# Nanobody recognition of a DUF7716 domain

The target is a DUF7716 domain-containing protein from Gammaproteobacteria.

Target sequence: MIVINGFSELLKMKGGLPDVGWLYVSPSFSLSSEEDIVNGSYYIAENEDEEMDFEDNYGTFLEAPIFKAIIDNKLEHSPASGSVELLEAVRYYLENDDFQD

Starting nanobody, numbered sequentially along its chain: QVQLVESGGGVVQPGRSLRLSCAASGFTISSASMGWYRQAPGKQRELVASIFGSKSITNYADSVKGRFTISRDNSKNTMYLQMNSLKPEDTAVYYCAKYKSYGSKGLTYWGQGTQVTVSS

Predicted starting complex, target first:
Amino acid sequence: MIVINGFSELLKMKGGLPDVGWLYVSPSFSLSSEEDIVNGSYYIAENEDEEMDFEDNYGTFLEAPIFKAIIDNKLEHSPASGSVELLEAVRYYLENDDFQD
Amino acid sequence: QVQLVESGGGVVQPGRSLRLSCAASGFTISSASMGWYRQAPGKQRELVASIFGSKSITNYADSVKGRFTISRDNSKNTMYLQMNSLKPEDTAVYYCAKYKSYGSKGLTYWGQGTQVTVSS
């Protein structure tokens, strides 16, 4: 499995995220908690055994293609965006089930 | 019940065009996030193009940029992949996929696939 600690590291690893599948989070992770998003860990399955374990025992954050699209869309509209603005774009999607401008 | 049915594949010569269709049912395509993937024999499935959300944000694999165009027709609840200037390297089974909404569980929805063969 791949473990990514914190939102800043997740942003750095965007280009290496898979084309299919979920970014998993701990069962206690709250999608509405900024602190959990910023400080939490993100998990990626590398095989079917890990995928089955994550599906059964972990929470879901975003599918990797969706996460990449959120970040790419925000940077396309606002190229000077930093981590604060990118976090806002992700939180907007989690609250509204659609993309921020 | 989400269903995705691909069509429009076939055998064509290099340099020709095809348009793939993905007929969707069980959800409204207009605000969905969806993609086209392909898998050649002995290779892993790879992303070709995606279309995201109500604003139709698009993304393309480098190997198809400028040749392929993803679109959707909301009145037909159908997503398309226009494939121009086809190359032998584009030979694969093409799948459409629907990404899950926020907070959903389970795997990405997949269609059955449609074969595209580019050969002289």
């Amino acid at each position: 499995m791949i473990v990514i600690n914190g939102f800043s590291e997740l942003l750095k690893m965007k280009g290496g995220l898979p084309d299919v599948g979920w970014l998993y989070v701990s069962p206690s992770f709250s999608l509405s908690s900024e602190e959990d998003i910023v400080n939490g860990s993100y998990y990626i399955a590398e095989n079917e055994d890990e995928e089955m374990d994550f599906e059964d025992n972990y929470g879901t954050f975003l599918e990797a293609p969706i996460f990449k699209a959120i970040i790419d869309n925000k940077l396309e509209h606002s190229p000077a965006s930093g981590s604060v603005e990118l976090l806002e774009a992700v939180r907007y999607y989690l609250e509204n089930d659609d993309f921020q401008d | 019940q989400v269903q995705l049915v691909e069509s429009g594949g076939g055998v064509v010569q290099p340099g020709r065009s095809l348009r793939l269709s993905c007929a969707a049912s069980g959800f409204t395509i207009s605000s969905a996030s969806m993609g086209w993937y392909r898998q050649a024999p002995g290779k892993q499935r790879e992303l070709v193009a995606s279309i995201f959300g109500s604003k139709s944000i698009t993304n393309y694999a480098d190997s198809v940029k400028g040749r392929f165009t993803i679109s959707r027709d909301n009145s037909k609840n159908t997503m398309y992949l226009q494939m121009n200037s086809l190359k032998p390297e584009d030979t694969a089974v093409y799948y459409c996929a629907k990404y899950k909404s926020y907070g959903s569980k389970g795997l990405t929805y997949w269609g059955q696939g449609t074969q595209v063969t580019v050969s002289s």

All structures and binding effects described here are computed predictions, not experimental observations.

## Serine 54 to tyrosine, tyrosine 99 to histidine

These replacements are predicted to destabilize the complex greatly. In the starting nanobody, the first incumbent, Ser54 of CDR2 hydrogen-bonds to target Asp98, while Tyr99 of CDR3 rests against target Glu63, Pro65 and Ile66. The design cannot be placed reliably, so crowding at 54 and reduced packing at 99 are only possible explanations.

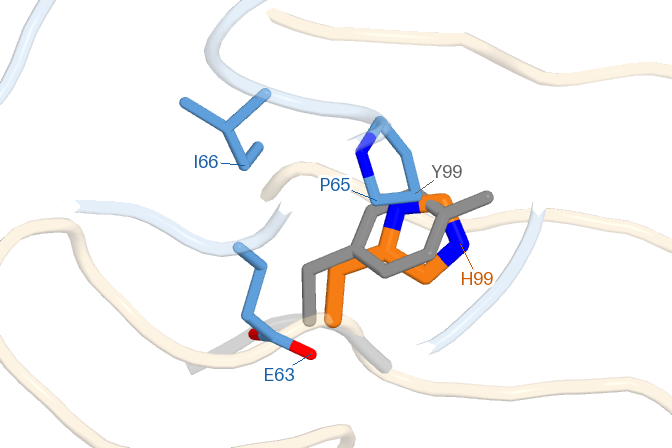
Tyrosine 99 to histidine, overlaid on the incumbent's pose, with the old side chain gray, the new orange, and target Glu63, Pro65 and Ile66 blue. The close-ups each come from a single predicted structure, whose polar contacts are dashed; the description keeps to bonds found in a majority of the models.

## Serine 101 to threonine, tyrosine 102 to tryptophan

Enlarging these CDR3 neighbours is predicted to destabilize the complex. The incumbent's Ser101 only grazes the target, whereas Tyr102 meets target Leu31 and Leu94 and hydrogen-bonds through its backbone to Asp97. The added bulk may fit poorly, though the new geometry is uncertain.

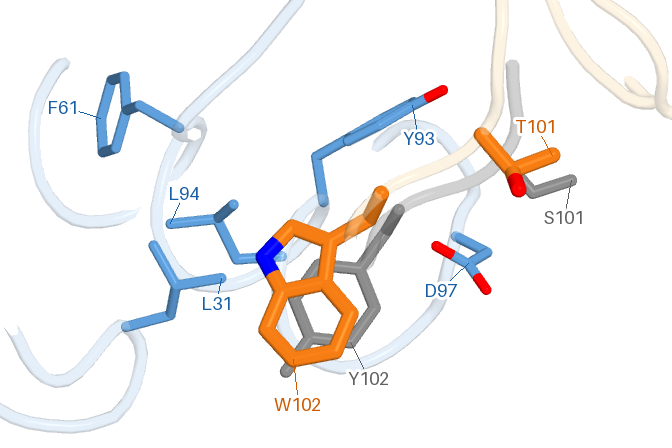
Serine 101 to threonine and tyrosine 102 to tryptophan, near target Leu31, Leu94 and Asp97.

## Tyrosine 99 to histidine, lysine 100 to alanine

This CDR3 pair is predicted to destabilize the complex severely. Binder Lys100 lies against target Trp22 and Glu63, and binder Tyr99 touches the same glutamate. No dependable arrangement emerges, but shrinking both side chains plausibly removes useful packing.

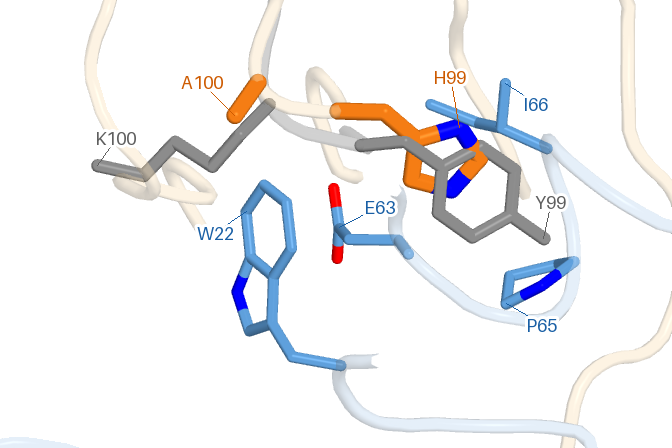
Tyrosine 99 to histidine and lysine 100 to alanine, near target Trp22, Glu63 and Pro65.

## Lysine 100 to leucine, leucine 107 to lysine

Exchanging these CDR3 residues is predicted to stabilize the complex greatly, and the design becomes the incumbent. Leu100 preserves the packing against target Trp22 and Glu63 and the backbone hydrogen bond to Glu63. Lys107 forms a salt bridge with target Glu55, which leucine merely touched.

The exchange appears to match each side chain to its surroundings, with hydrocarbon beside an indole ring and positive charge beside a carboxylate, although neither replacement is tested alone. Nearby, binder Tyr102 gains contact with target Tyr93 and trades its hydrogen bond to Asp97 for one to the Leu94 backbone. The backbone of binder Gly103 now bonds to target Thr60.

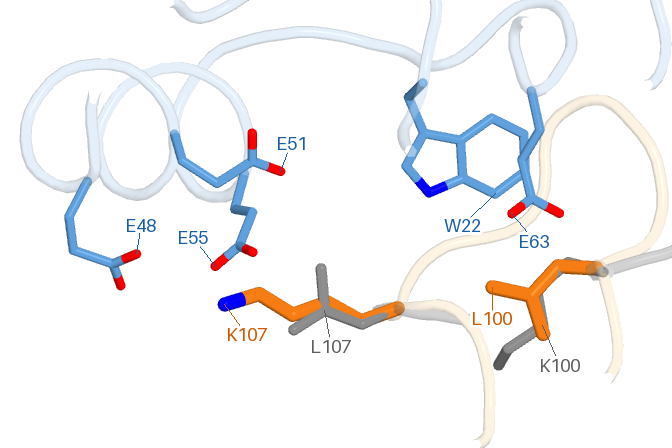
Lysine 100 to leucine and leucine 107 to lysine, near target Trp22, Glu55 and Glu63.

## Serine 54 to histidine, tyrosine 99 to glutamine

Relative to the new incumbent, this design is predicted to destabilize the complex sharply, and its placement is unresolved. Histidine may be too large to reproduce serine's bonding to target Asp98, while glutamine offers no aromatic face to target Pro65 and Ile66.

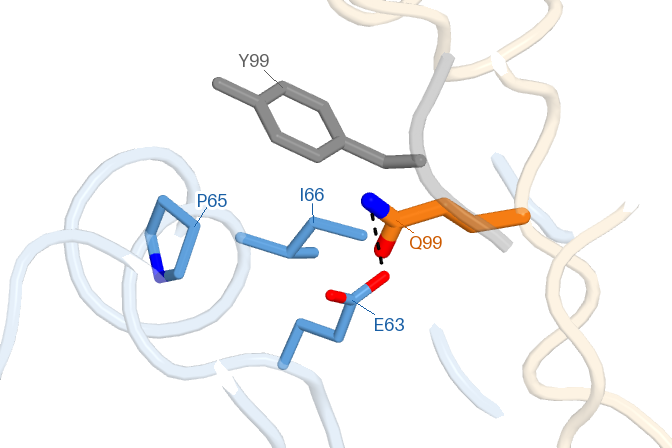
Tyrosine 99 to glutamine, beside target Glu63, Pro65 and Ile66.

## Phenylalanine 52 to leucine, threonine 58 to isoleucine

Predicted stability is essentially unchanged by these CDR2 replacements, so the incumbent stays. Phe52 covers target Pro65, Ile66, Ala69 and Phe99, of which leucine retains Ile66 and Phe99. Binder position 58 makes no lasting contact either way. Despite small contact losses elsewhere, the ring at 52 appears dispensable.

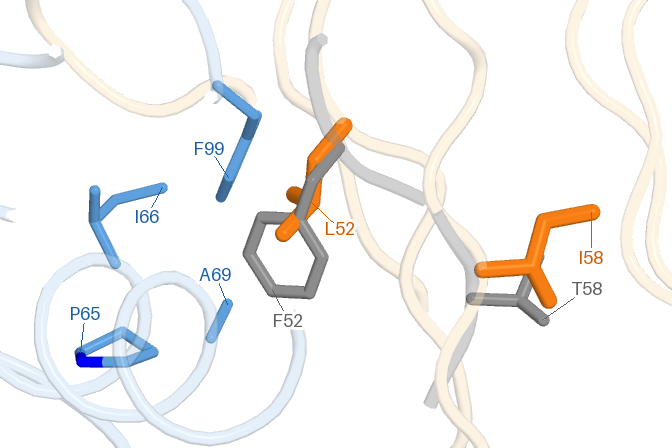
Phenylalanine 52 to leucine and threonine 58 to isoleucine, with target Ile66 and Phe99.

## Serine 54 to asparagine, leucine 100 to tryptophan

Together these are predicted to destabilize the complex greatly. They alter the serine bonded to target Asp98 and the leucine seated against target Trp22 and Glu63. Both new side chains are larger, which suggests crowding, but there is no trustworthy structure to confirm it.

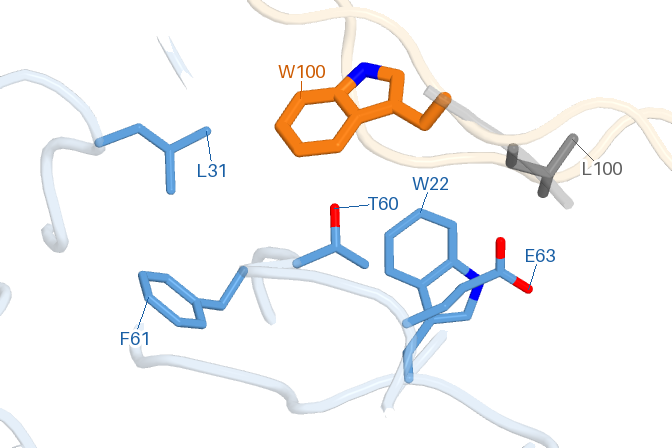
Leucine 100 to tryptophan, beside target Trp22, Phe61 and Glu63.

## Leucine 100 to histidine, serine 101 to arginine

The complex is predicted to be about as stable as before, and neither replacement is kept. His100 reproduces leucine's contacts, and Arg101 forms a salt bridge with target Asp97, which serine scarcely reached. That gain may be offset elsewhere: binder Lys107 loses its bridge to target Glu55, and binder Ser54 its backbone bond to target Asp98.

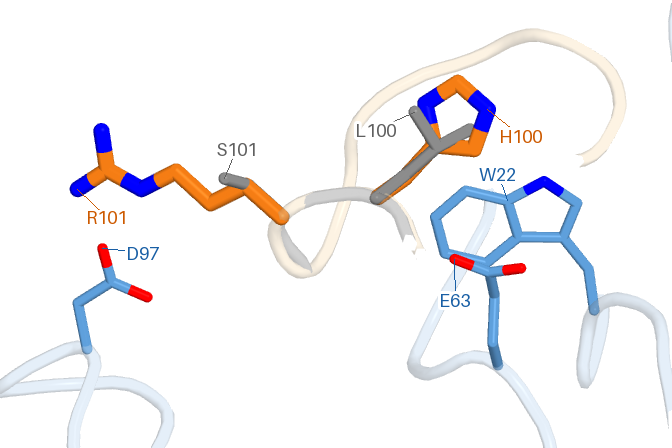
Leucine 100 to histidine and serine 101 to arginine, near target Trp22, Glu63 and Asp97.

## Glycine 53 to alanine, tyrosine 99 to threonine

This combination is predicted to destabilize the complex severely, leaving no well-defined binding mode. Gly53 in CDR2 skims target Asp98 and Phe99, and a methyl group could restrict the loop. Threonine is probably too short to span target Glu63, Pro65 and Ile66 as tyrosine does.

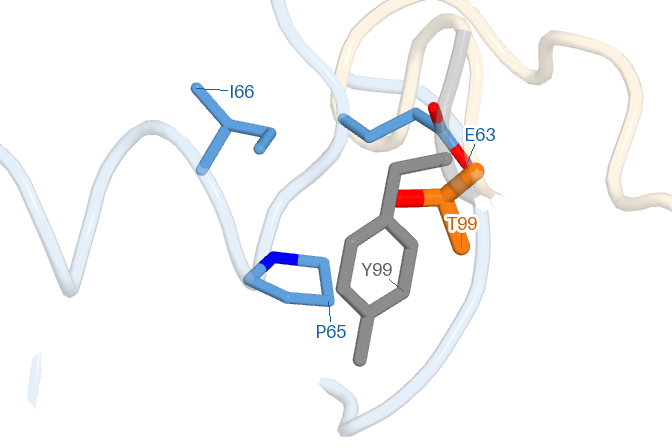
Tyrosine 99 to threonine, overlaid on the incumbent's pose beside target Glu63, Pro65 and Ile66.

## Serine 33 to phenylalanine, serine 104 to leucine

A large destabilization is predicted. Ser33 in CDR1 lightly brushes target Ile66 and Phe99, while the backbone of Ser104 in CDR3 hydrogen-bonds to target Thr60. The design finds no convincing fit, perhaps because one or both sites lack room for a large hydrophobic group.

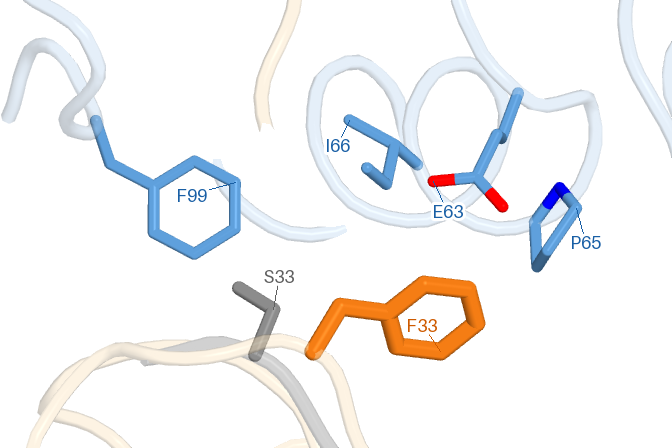
Serine 33 to phenylalanine, near target Ile66 and Phe99.

## Phenylalanine 52 to leucine, glycine 103 to leucine

The two leucines are predicted to destabilize the complex greatly, and their contacts cannot be assigned. Because Leu52 was tolerated earlier, suspicion falls on Gly103 in CDR3. Its backbone hydrogen-bonds to target Thr60 and Phe61, possibly in a conformation that leucine cannot readily adopt.

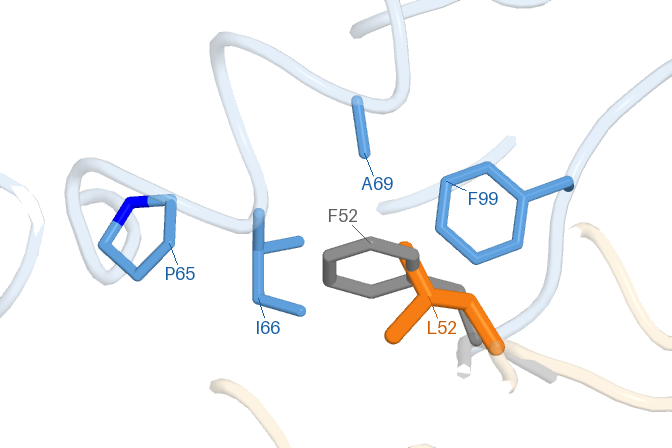
Phenylalanine 52 to leucine, beside target Pro65, Ile66, Ala69 and Phe99.

## Serine 104 to methionine, lysine 107 to asparagine

These CDR3 replacements are predicted to destabilize the complex strongly. Neutral asparagine cannot sustain lysine's salt bridge with target Glu55, and methionine may disturb the backbone bond to target Thr60. With the binding geometry uncertain, either could be responsible.

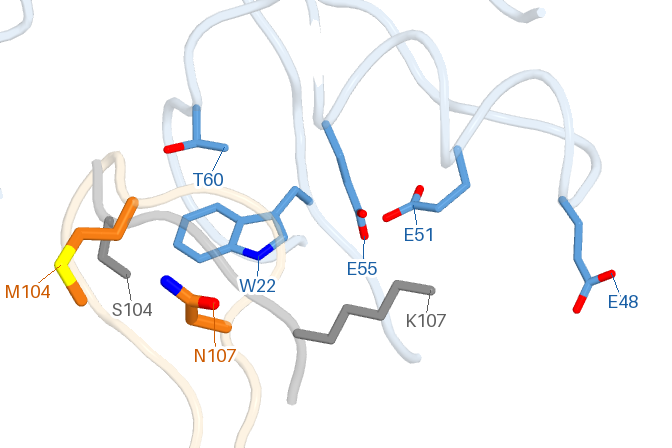
Serine 104 to methionine and lysine 107 to asparagine, near target Glu55 and Thr60.

## Isoleucine 57 to leucine, glycine 106 to arginine

This design is predicted to destabilize the complex greatly. Yet Leu57 in CDR2 still lies against target Asn73 and Phe99, and Arg106 in CDR3 keeps glycine's backbone hydrogen bond to target Trp22. The contacts do not explain the loss.

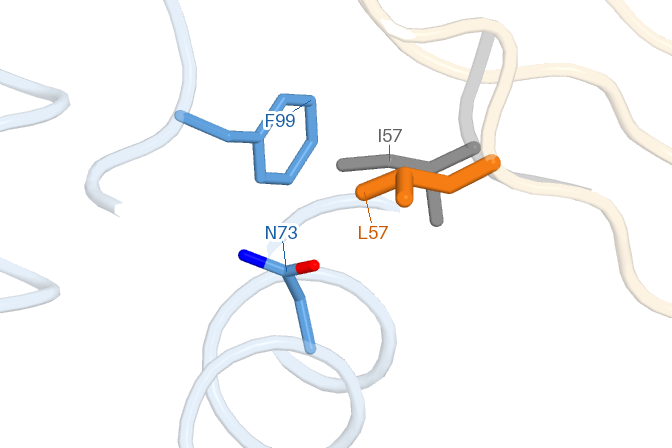
Isoleucine 57 to leucine, beside target Asn73 and Phe99.

## Phenylalanine 52 to leucine, tyrosine 102 to arginine

The pair is predicted to stabilize the complex, and both replacements join Leu100 and Lys107 in the incumbent. Arg102 gives up tyrosine's contact with target Leu31, but keeps the packing against Tyr93, Leu94 and Asp97 and the hydrogen bond to the Leu94 backbone. It also adds a salt bridge to Asp97. Binder Leu52 now touches only target Phe99, while binder Ser104 gains contact with target Trp22.

Arginine's combination of a long packing surface and a charged tip is a plausible source of the gain, though the replacements are not separated.

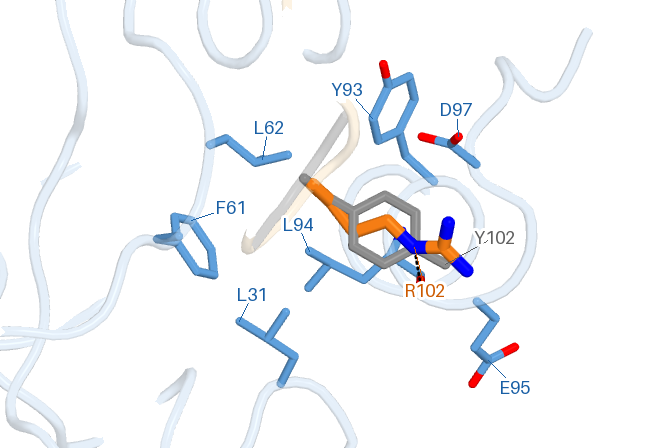
Tyrosine 102 to arginine, beside target Leu31, Tyr93, Leu94 and Asp97.

## Tyrosine 99 to asparagine, serine 104 to isoleucine

Against this incumbent, the replacements are predicted to destabilize the complex severely. Asn99 hydrogen-bonds to target Glu63 but no longer covers Pro65, and Ile104 loses the backbone bond to target Thr60 and the packing against Trp22. The binder's framework residues Tyr37 and Leu47 also lose hydrogen bonds to target Asp19. New contacts elsewhere apparently fail to compensate.

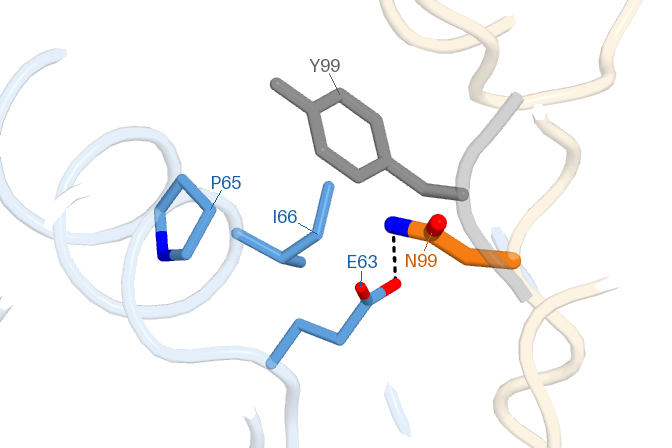
Tyrosine 99 to asparagine, beside target Glu63, Pro65 and Ile66.

## Serine 101 to proline, arginine 102 to tyrosine

A much less stable complex is predicted. Target Asp97 loses both its hydrogen bond from binder Ser101 and its salt bridge with binder Arg102. Tyrosine regains target Leu31, but this seems insufficient, and proline may also constrain the loop unfavorably.

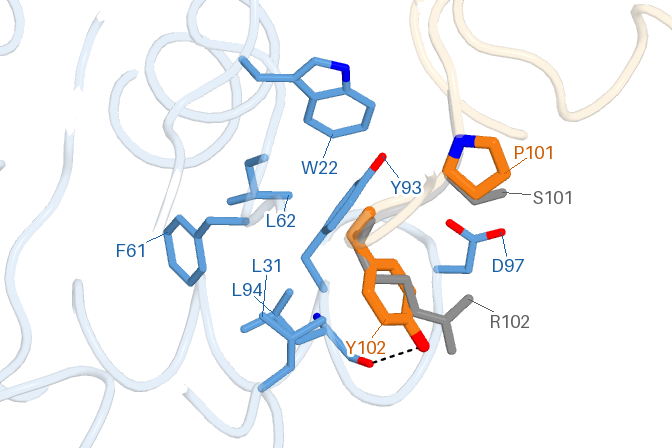
Serine 101 to proline and arginine 102 to tyrosine, near target Leu31 and Asp97.

## Lysine 55 to isoleucine, arginine 102 to isoleucine

Removing both charges is predicted to destabilize the complex greatly. Ile55 in CDR2 touches target Phe99 and Asp101 but lacks lysine's hydrogen bond to the Phe99 backbone. Ile102 bonds to target Asp97 through its backbone, yet forfeits the salt bridge and the Leu94 contacts. The nanobody shifts, and its Gly103 loses the bonds to target Thr60 and Phe61.

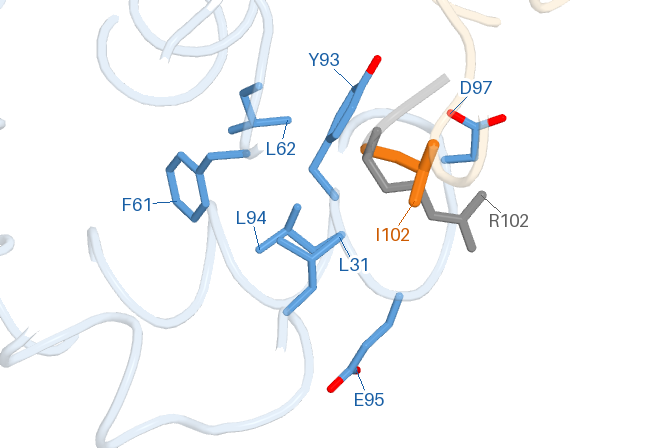
Arginine 102 to isoleucine, beside target Tyr93, Leu94 and Asp97.

## Leucine 52 to serine, lysine 107 to asparagine

These replacements are predicted to destabilize the complex sharply, with no clear bound arrangement. Serine probably sacrifices leucine's hydrophobic contact with target Phe99, and asparagine lacks the charge to pair with target Glu55.

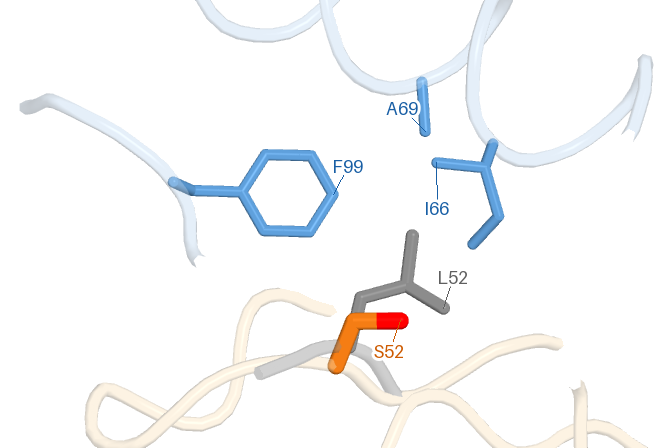
Leucine 52 to serine, overlaid on the incumbent's pose beside target Ile66, Ala69 and Phe99.

## What the target asks of a binder

The best design carries Leu52, Leu100, Arg102 and Lys107, and is predicted to form a far more stable complex than the starting nanobody.

Final sequence: QVQLVESGGGVVQPGRSLRLSCAASGFTISSASMGWYRQAPGKQRELVASILGSKSITNYADSVKGRFTISRDNSKNTMYLQMNSLKPEDTAVYYCAKYLSRGSKGKTYWGQGTQVTVSS

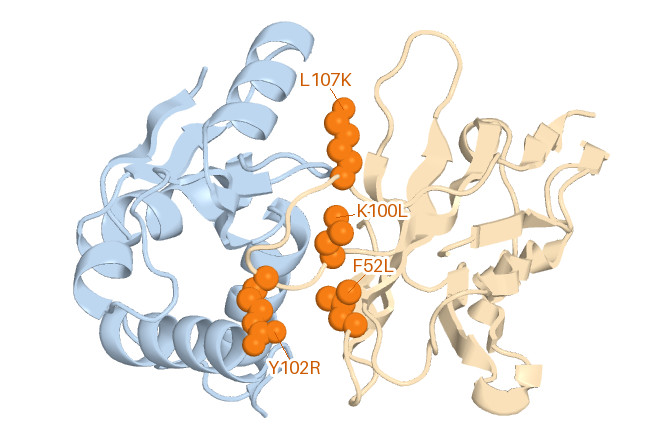
The final complex, with the target pale blue, the binder pale orange and the replaced side chains as orange spheres.

The predictions favor an interface carried by CDR3, with positive charges placed against particular target acids: arginine at binder position 102 for Asp97, and lysine at 107 for Glu55. They favor tyrosine at 99 over target Glu63, Pro65 and Ile66, and a medium-sized residue such as leucine at 100 against target Trp22. In support, CDR2 offers a hydrophobic residue at 52 to target Phe99 and serine at 54 to target Asp98, while the framework meets target Asp19 and Val20.

The predictions disfavor bulk at binder Gly103, Ser104 and Gly106, whose backbones bond to the target, and at Ser54. They also disfavor replacing Tyr99 or neutralizing positions 102 and 107. Since every design changes two residues, each of these preferences remains an inference.